# Shaping a minibinder for pyridoxine/pyridoxamine 5'-phosphate oxidase

A tryptophan sits in a loop of bacterial pyridoxine/pyridoxamine 5'-phosphate oxidase, at a site that mixes greasy side chains with acidic and basic ones. A 64-residue helical minibinder is modelled against this site. Structures and effects on binding alike are computed estimates, and none has been measured.

Target sequence: MASARFPDEVLRQLADEPVIWLATVRQDGQPQVVPVWFLWDGERILIYSLPKSQKVRNIRHNPRVSLHFNSDPWAEHVTRFDGRAEIVPDAPPADRLPAYLQKYREGIAELDMTPEQFAAEYRTLIRVHVERLIHW

Starting binder: VTDAELDAKLASFRTDRVKLYWYIQGLSAWAYRQGLNSEDMTYEQFVAYLRDYLDDRAAARRAR

Computed backbone of the complex, before any changes:
Amino acid sequence: MASARFPDEVLRQLADEPVIWLATVRQDGQPQVVPVWFLWDGERILIYSLPKSQKVRNIRHNPRVSLHFNSDPWAEHVTRFDGRAEIVPDAPPADRLPAYLQKYREGIAELDMTPEQFAAEYRTLIRVHVERLIHW
Amino acid sequence: VTDAELDAKLASFRTDRVKLYWYIQGLSAWAYRQGLNSEDMTYEQFVAYLRDYLDDRAAARRAR
Repeated sequence: MASARFPDEVLRQLADEPVIWLATVRQDGQPQVVPVWFLWDGERILIYSLPKSQKVRNIRHNPRVSLHFNSDPWAEHVTRFDGRAEIVPDAPPADRLPAYLQKYREGIAELDMTPEQFAAEYRTLIRVHVERLIHW
Repeated sequence: VTDAELDAKLASFRTDRVKLYWYIQGLSAWAYRQGLNSEDMTYEQFVAYLRDYLDDRAAARRAR
């Protein structure tokens, strides 16, 4: 889905929110939901991950995912993306995406890491193709 | 780190949720290097791992 199709509020959340909750499904069918750093590139949601993390194993088995932003306690504000994730072969490292570094530079520094160290560890790129937006 | 320093760090997460998200990411990388599974940790495990993570960071800074 191209960015021109999303409401301005959703585009602001994609730009400004530091994390999104990623739902994946284990091989045994168990859903798991974890917070992830992400970048909206105007077309897809990009997530850099540790190579053999559980979320990566889940996606290799079942590419169906859901992503949800934090909401208020009464769930009056909902933004959820349903779609399919892929593990990108030969992905560019995170430190070669200037927009990713601009978004997370303070966080990487807070971890006592250089951008190069971060990119070397979080070297697996998950790319999410959004199929459905639920927003209210 | 001392108990007081750890408590102060934990308290800082309650007032700065963005900082918590950054530390969860760093703790995950640290745990991954230790062969630990951070995606299933309980709160008690999070606190224990955080202390060890902070200790390792402090030791690395002194060695540089």

The tryptophan is the target's W37. The binder's second helix rests W22 and Q25 against it, with Y21 and Y32 touching the target on either side. A binder loop brings E39 to the target's K55, and arginines on the third helix reach the target's D112. Each trial alters the incumbent, the best design so far, and is judged against it. Swaps always refer to binder positions.

## Along the second helix

Trial 1. If the binder takes on Q25H, its engagement with the target will likely be severely impaired. The binder's Q25 lies against the target's W37 and Y122 and makes a backbone hydrogen bond with Y122. With histidine, the model cannot place the binder reliably. A rigid ring may fit poorly where a flexible chain lies between aromatic residues, and Q25 stays.

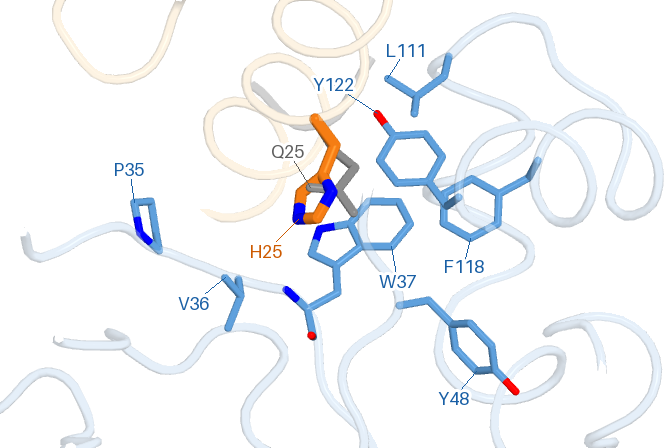
Q25H is shown near the target's W37, L111, F118 and Y122, with the old side chain gray, the new one orange and target residues blue. Throughout, dashed lines are the polar contacts of just the one model drawn; a bond that most other predictions lack is treated as absent in the text.

Trial 2. With R17P + Y32E in place, the binder is predicted to fall far short of the incumbent. Its R17 has no lasting contact, while its Y32 covers the target's L50, P51 and K52 and hydrogen-bonds to the K52 backbone. The variant has no dependable placement. Proline can disrupt a helix, and glutamate gives up an aromatic surface, but the two effects cannot be separated here. Neither swap is kept.

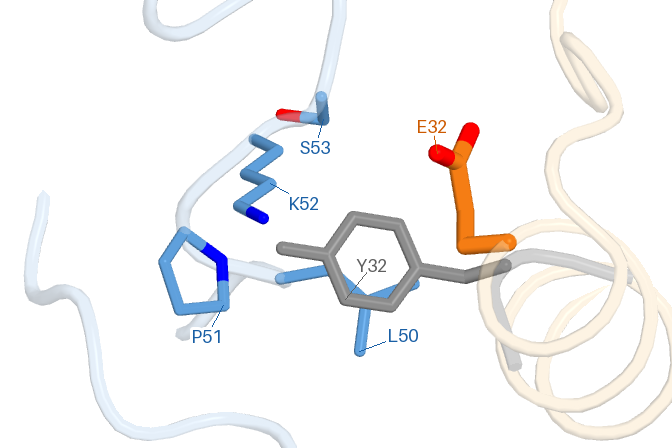
Y32E is shown beside the target's L50, P51, K52 and S53.

Trial 3. The swap S28R is predicted to tighten the binder's hold. Serine only grazes the target's L50 and Y122, whereas arginine reaches far enough to hydrogen-bond to the backbone of the target's P35. The binder's Y53 also gains a hydrogen bond to the target's L111 backbone. Arginine brings positive charge near the target's K55, but the new bonds appear to outweigh that repulsion. This design becomes the incumbent.

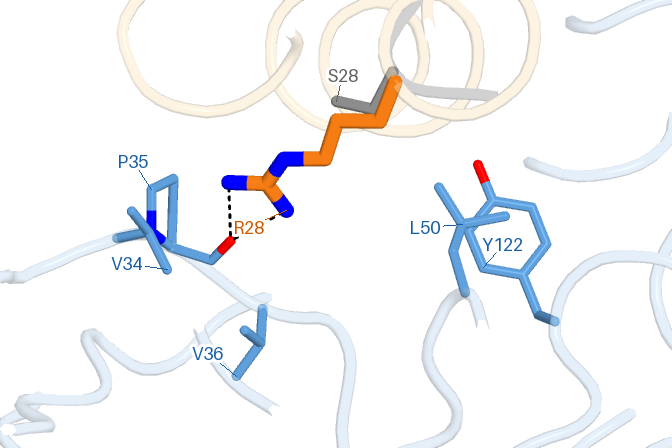
S28R is shown among the target's V34, P35, V36, L50 and Y122.

## The third helix

Trial 4. For A60R, the model expects binding to hold about level. Neither alanine nor arginine keeps up a contact from this position, which probably explains the indifference. Elsewhere, the binder's Q25, N37 and E39 pick up contacts with the target's L111, Q54 and V34, respectively. Its R33 stops leaning on the target's E121, and its Y53 and R57 lose their contacts with L111. The incumbent keeps A60.

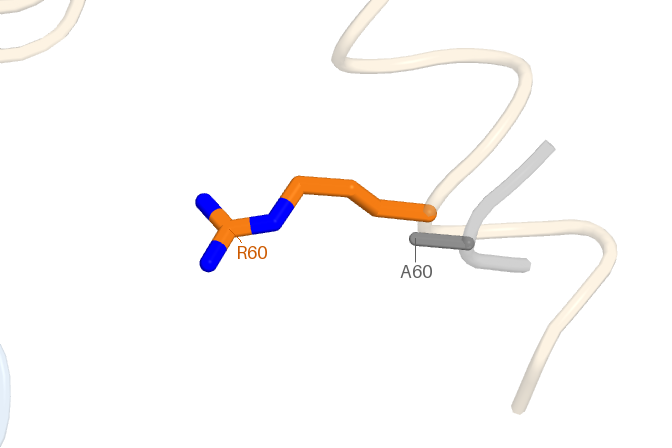
A60R is shown with no target residue close enough to be drawn.

## The flanks of the second helix and the loop beyond

Trial 5. Y32R seems, in the prediction, to hurt binding badly. The binder's tyrosine lies along the target's L50, P51 and K52 and bonds to the K52 backbone; with arginine, no convincing complex emerges. Positive charge is plausibly unwelcome beside the target's K52, especially once the ring is gone. The swap is dropped.

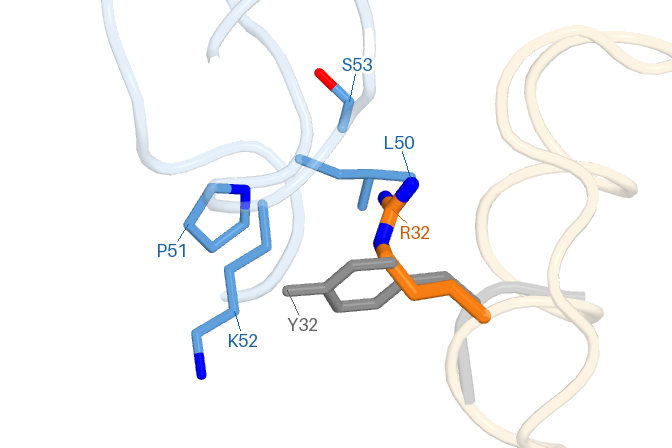
Y32R, laid onto the earlier design's pose, is shown with the target's L50, P51, K52 and S53.

Trial 6. K19A probably makes a much worse binder. In the incumbent, K19 forms a salt bridge with the target's E110. Alanine has neither the charge nor the reach to do so, and the binder's position becomes uncertain. The lysine may help align the helix along this acidic edge, and it is retained.

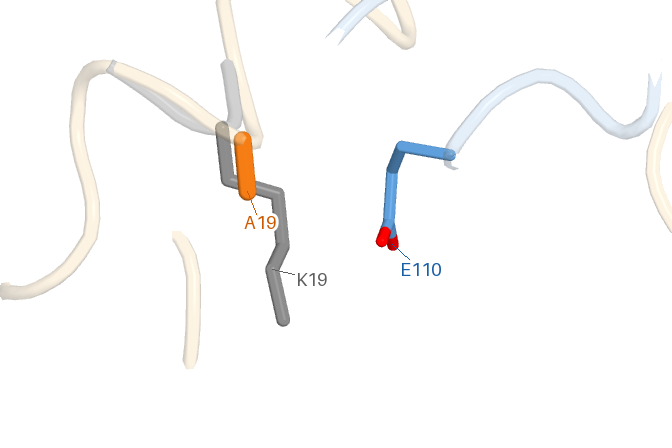
K19A, laid onto the earlier design's pose, is shown with the target's E110.

Trial 7. If the binder takes on Y21I, its engagement will likely be greatly weakened. Its Y21 both rests on the target's V19 and hydrogen-bonds to the target's N70. Isoleucine is greasy but shorter, with no polar tip, and the model finds no trustworthy arrangement for it. Hydrophobic character alone seems insufficient, so Y21 stays.

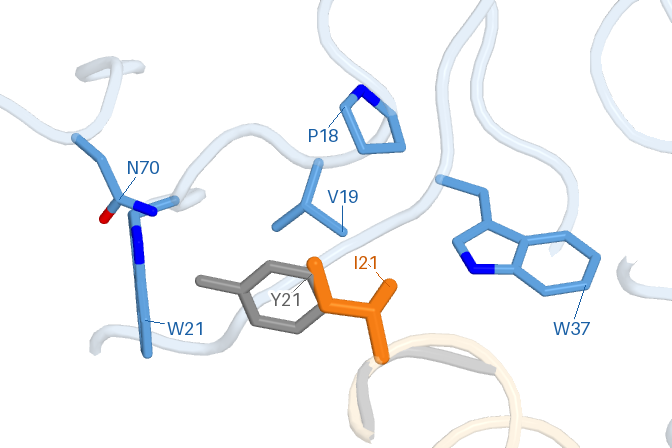
Y21I is shown near the target's P18, V19, W21, W37 and N70.

Trial 8. With E39D + Y53R in place, the binder is expected to underperform the incumbent by a wide margin. Its E39 touches the target's Q54 and holds K55 through a salt bridge and a backbone hydrogen bond, while its Y53 bonds to the target's L111 backbone. The variant does not dock convincingly. One swap shortens an acid and the other trades a ring for a charge; either or both could be responsible. Both are set aside.

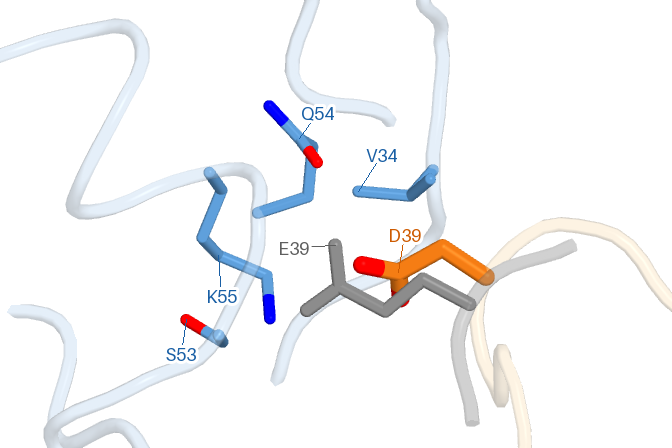
E39D is shown with the target's V34, S53, Q54 and K55.

Trial 9. The predicted effect of Y21R is a far looser hold. The binder's tyrosine contacts with the target's V19 and N70 give way to an unresolved complex. Arginine can donate hydrogen bonds, but its flexible, charged chain is probably a poor substitute for a flat ring against valine. The incumbent stands.

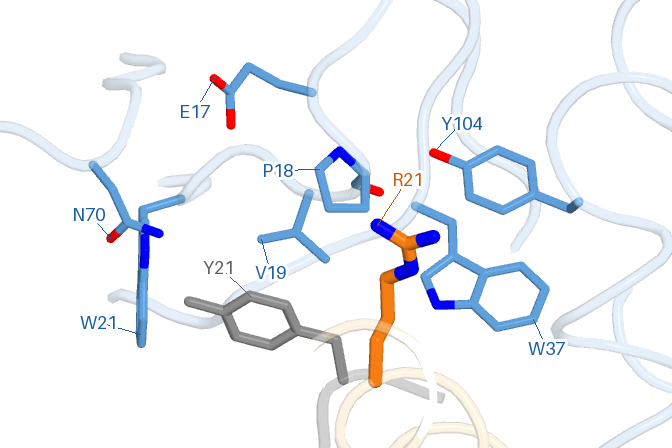
Y21R, laid onto the earlier design's pose, is shown near the target's E17, P18, V19, W21, W37 and N70.

Trial 10. For Y21G, the model expects binding to fall sharply. Glycine leaves no side chain to meet the target's V19 or N70, and the binder again lacks a settled position. Glycine also tends to loosen helices, though the isoleucine and arginine results suggest that losing tyrosine is damaging enough. It is not adopted.

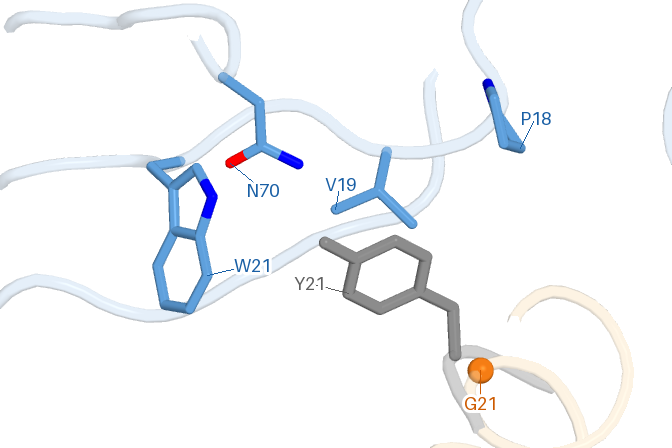
Y21G is shown with the target's P18, V19, W21 and N70.

## The middle of the interface and its neighbors

Trial 11. R28D looks very harmful to predicted binding. Aspartate cannot donate arginine's hydrogen bond to the target's P35 backbone, and it merely brushes the target's L50 and Y122. The binder also loses the contacts of R33 with the target's E121 and Y53 with L111, although Q25 now meets L111 and E39 meets V34. Removing the repulsion with the target's K55 does not compensate, which suggests that reach and hydrogen bonding matter more here than matching charges. R28 stays.

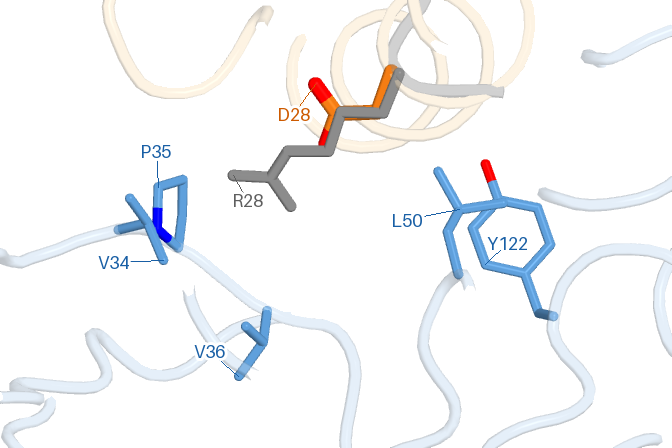
R28D is shown among the target's V34, P35, V36, L50 and Y122.

Trial 12. Y32A probably gives a far weaker binder. A methyl group cannot replace the tyrosine's cover over the target's L50, P51 and K52, nor its hydrogen bond to the K52 backbone, and the modelled complex becomes unreliable. This target loop seems to need a side chain that reaches it. The swap is discarded.

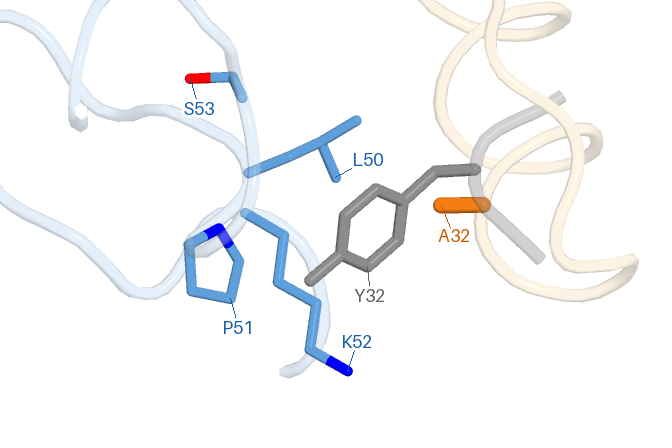
Y32A is shown beside the target's L50, P51, K52 and S53.

Trial 13. If the binder takes on Q25M, its engagement will likely be enhanced. Methionine preserves glutamine's contacts with the target's W37 and Y122, including the backbone hydrogen bond, and also reaches the target's F118. A flexible, nonpolar chain plausibly suits this aromatic pocket better than an amide or histidine's stiff ring. Nearby, the binder's W22 leaves the target's P18 and Y104 for E106, and its R33 eases off the target's E121. M25 joins R28 in the new incumbent.

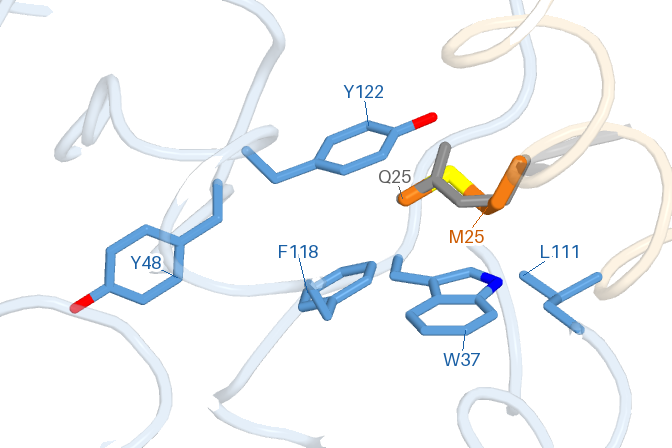
Q25M is shown among the target's W37, Y48, L111, F118 and Y122.

Trial 14. With Y32E + E39D in place, the binder is predicted to outperform the incumbent. Its E32 gives up the tyrosine's contact with the target's P51, but still lies against L50 and K52 and now hydrogen-bonds to the backbones of both K52 and S53. Its D39 keeps glutamate's salt bridge and backbone bond with the target's K55, and adds close contact and a backbone bond with Q54. The binder's N37 also bonds to Q54, while its A29 leaves the target's Y122.

Acidic side chains are natural partners for exposed backbone NH groups and nearby lysines, though neither swap can be credited alone. Each appeared earlier in a poorly scoring pair, so R17P and Y53R may have caused those setbacks, but the surrounding design has changed too. Both swaps enter the incumbent.

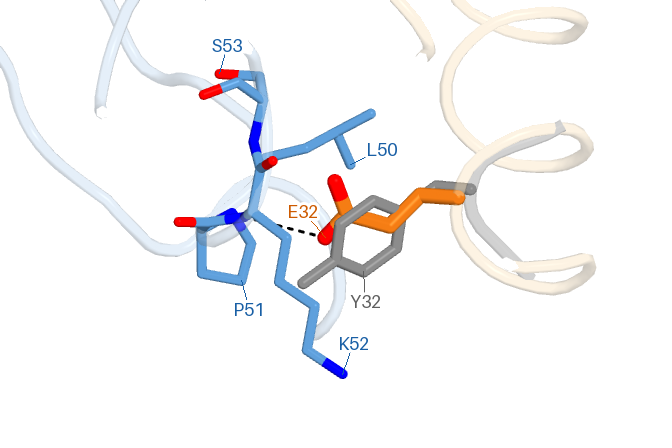
Y32E is shown with the target's L50, P51, K52 and S53.

Trial 15. The predicted effect of G26Y + Y53Q is a much looser hold. In the incumbent, the binder's G26 and Y53 only skim the target's L111, and the variant cannot be positioned with any assurance. Such faint contacts do not explain the loss. Tyrosine may crowd the space that glycine leaves, or the binder's fold may depend on Y53. Neither swap is carried forward.

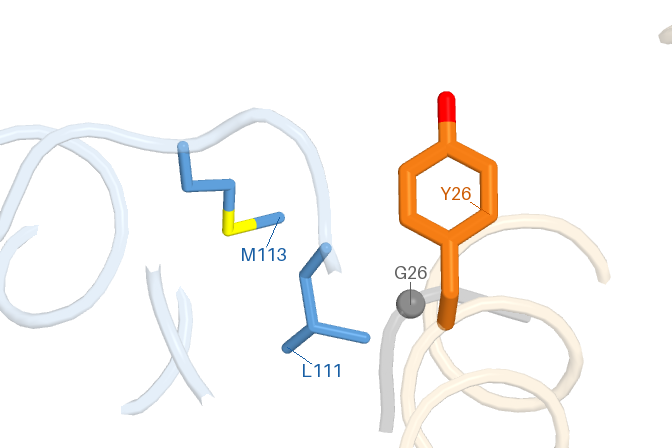
G26Y is shown near the target's L111 and M113.

Trial 16. For Y21F + R28L, the model expects binding to drop steeply. The binder's F21 retains contact with the target's V19 and exchanges P18 for P35 and V36, but lacks the hydroxyl that bonds to N70. Its L28 loses the bond to the target's P35 backbone and hardly reaches L50 and Y122.

The binder's W22 and Y23 also part from the target's E106 and E110, respectively, while its M25 gains the target's L111 and its D39 forms a salt bridge with the target's R57. The lost hydrogen bonds are a plausible cause, although blame cannot be divided between the swaps. The incumbent is unchanged.

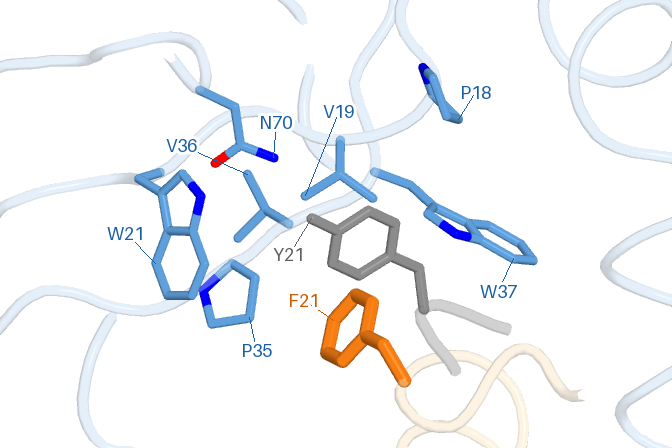
Y21F is shown near the target's P18, V19, W21, P35, V36, W37 and N70.

## The whole interface

The best design overall comes from trial 14 and carries Q25M + S28R + Y32E + E39D. It is predicted to bind far better than the starting design, with a confidently modelled interface.

Final binder: VTDAELDAKLASFRTDRVKLYWYIMGLRAWAERQGLNSDDMTYEQFVAYLRDYLDDRAAARRAR

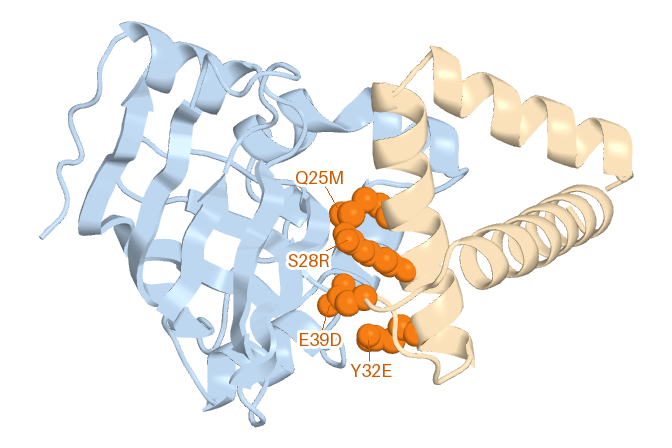
The final complex is shown with the target pale blue, the binder pale orange and the side chains that differ from the start as orange spheres.

## What this target wants from a binder

At the center, the predictions favor a flexible, nonpolar side chain at binder position 25, with methionine lying against the target's W37, F118 and Y122. Beside it they favor residues that combine reach with hydrogen bonding: tyrosine at 21 for the target's V19 and N70, and arginine at 28 for the target's P35 backbone. Along the target's stretch from L50 to K55, they favor the acidic pair E32 and D39.

On the acidic side of the site, the binder's W22 and Y23 meet the target's E110, and its R33 and R61 form salt bridges with the target's E121 and D112. Its R57 bonds to the E110 backbone. These residues are never swapped, so their importance is inferred from contacts alone. The binder's K19 is worth keeping, although its salt bridge is not among the final design's main contacts.

The predictions disfavor alanine at binder position 19; isoleucine, arginine or glycine at 21; histidine at 25; aspartate at 28; and arginine or alanine at 32. Proline at 17, phenylalanine at 21, tyrosine at 26, leucine at 28 and replacements for Y53 fare badly in pairs, so their individual effects remain uncertain.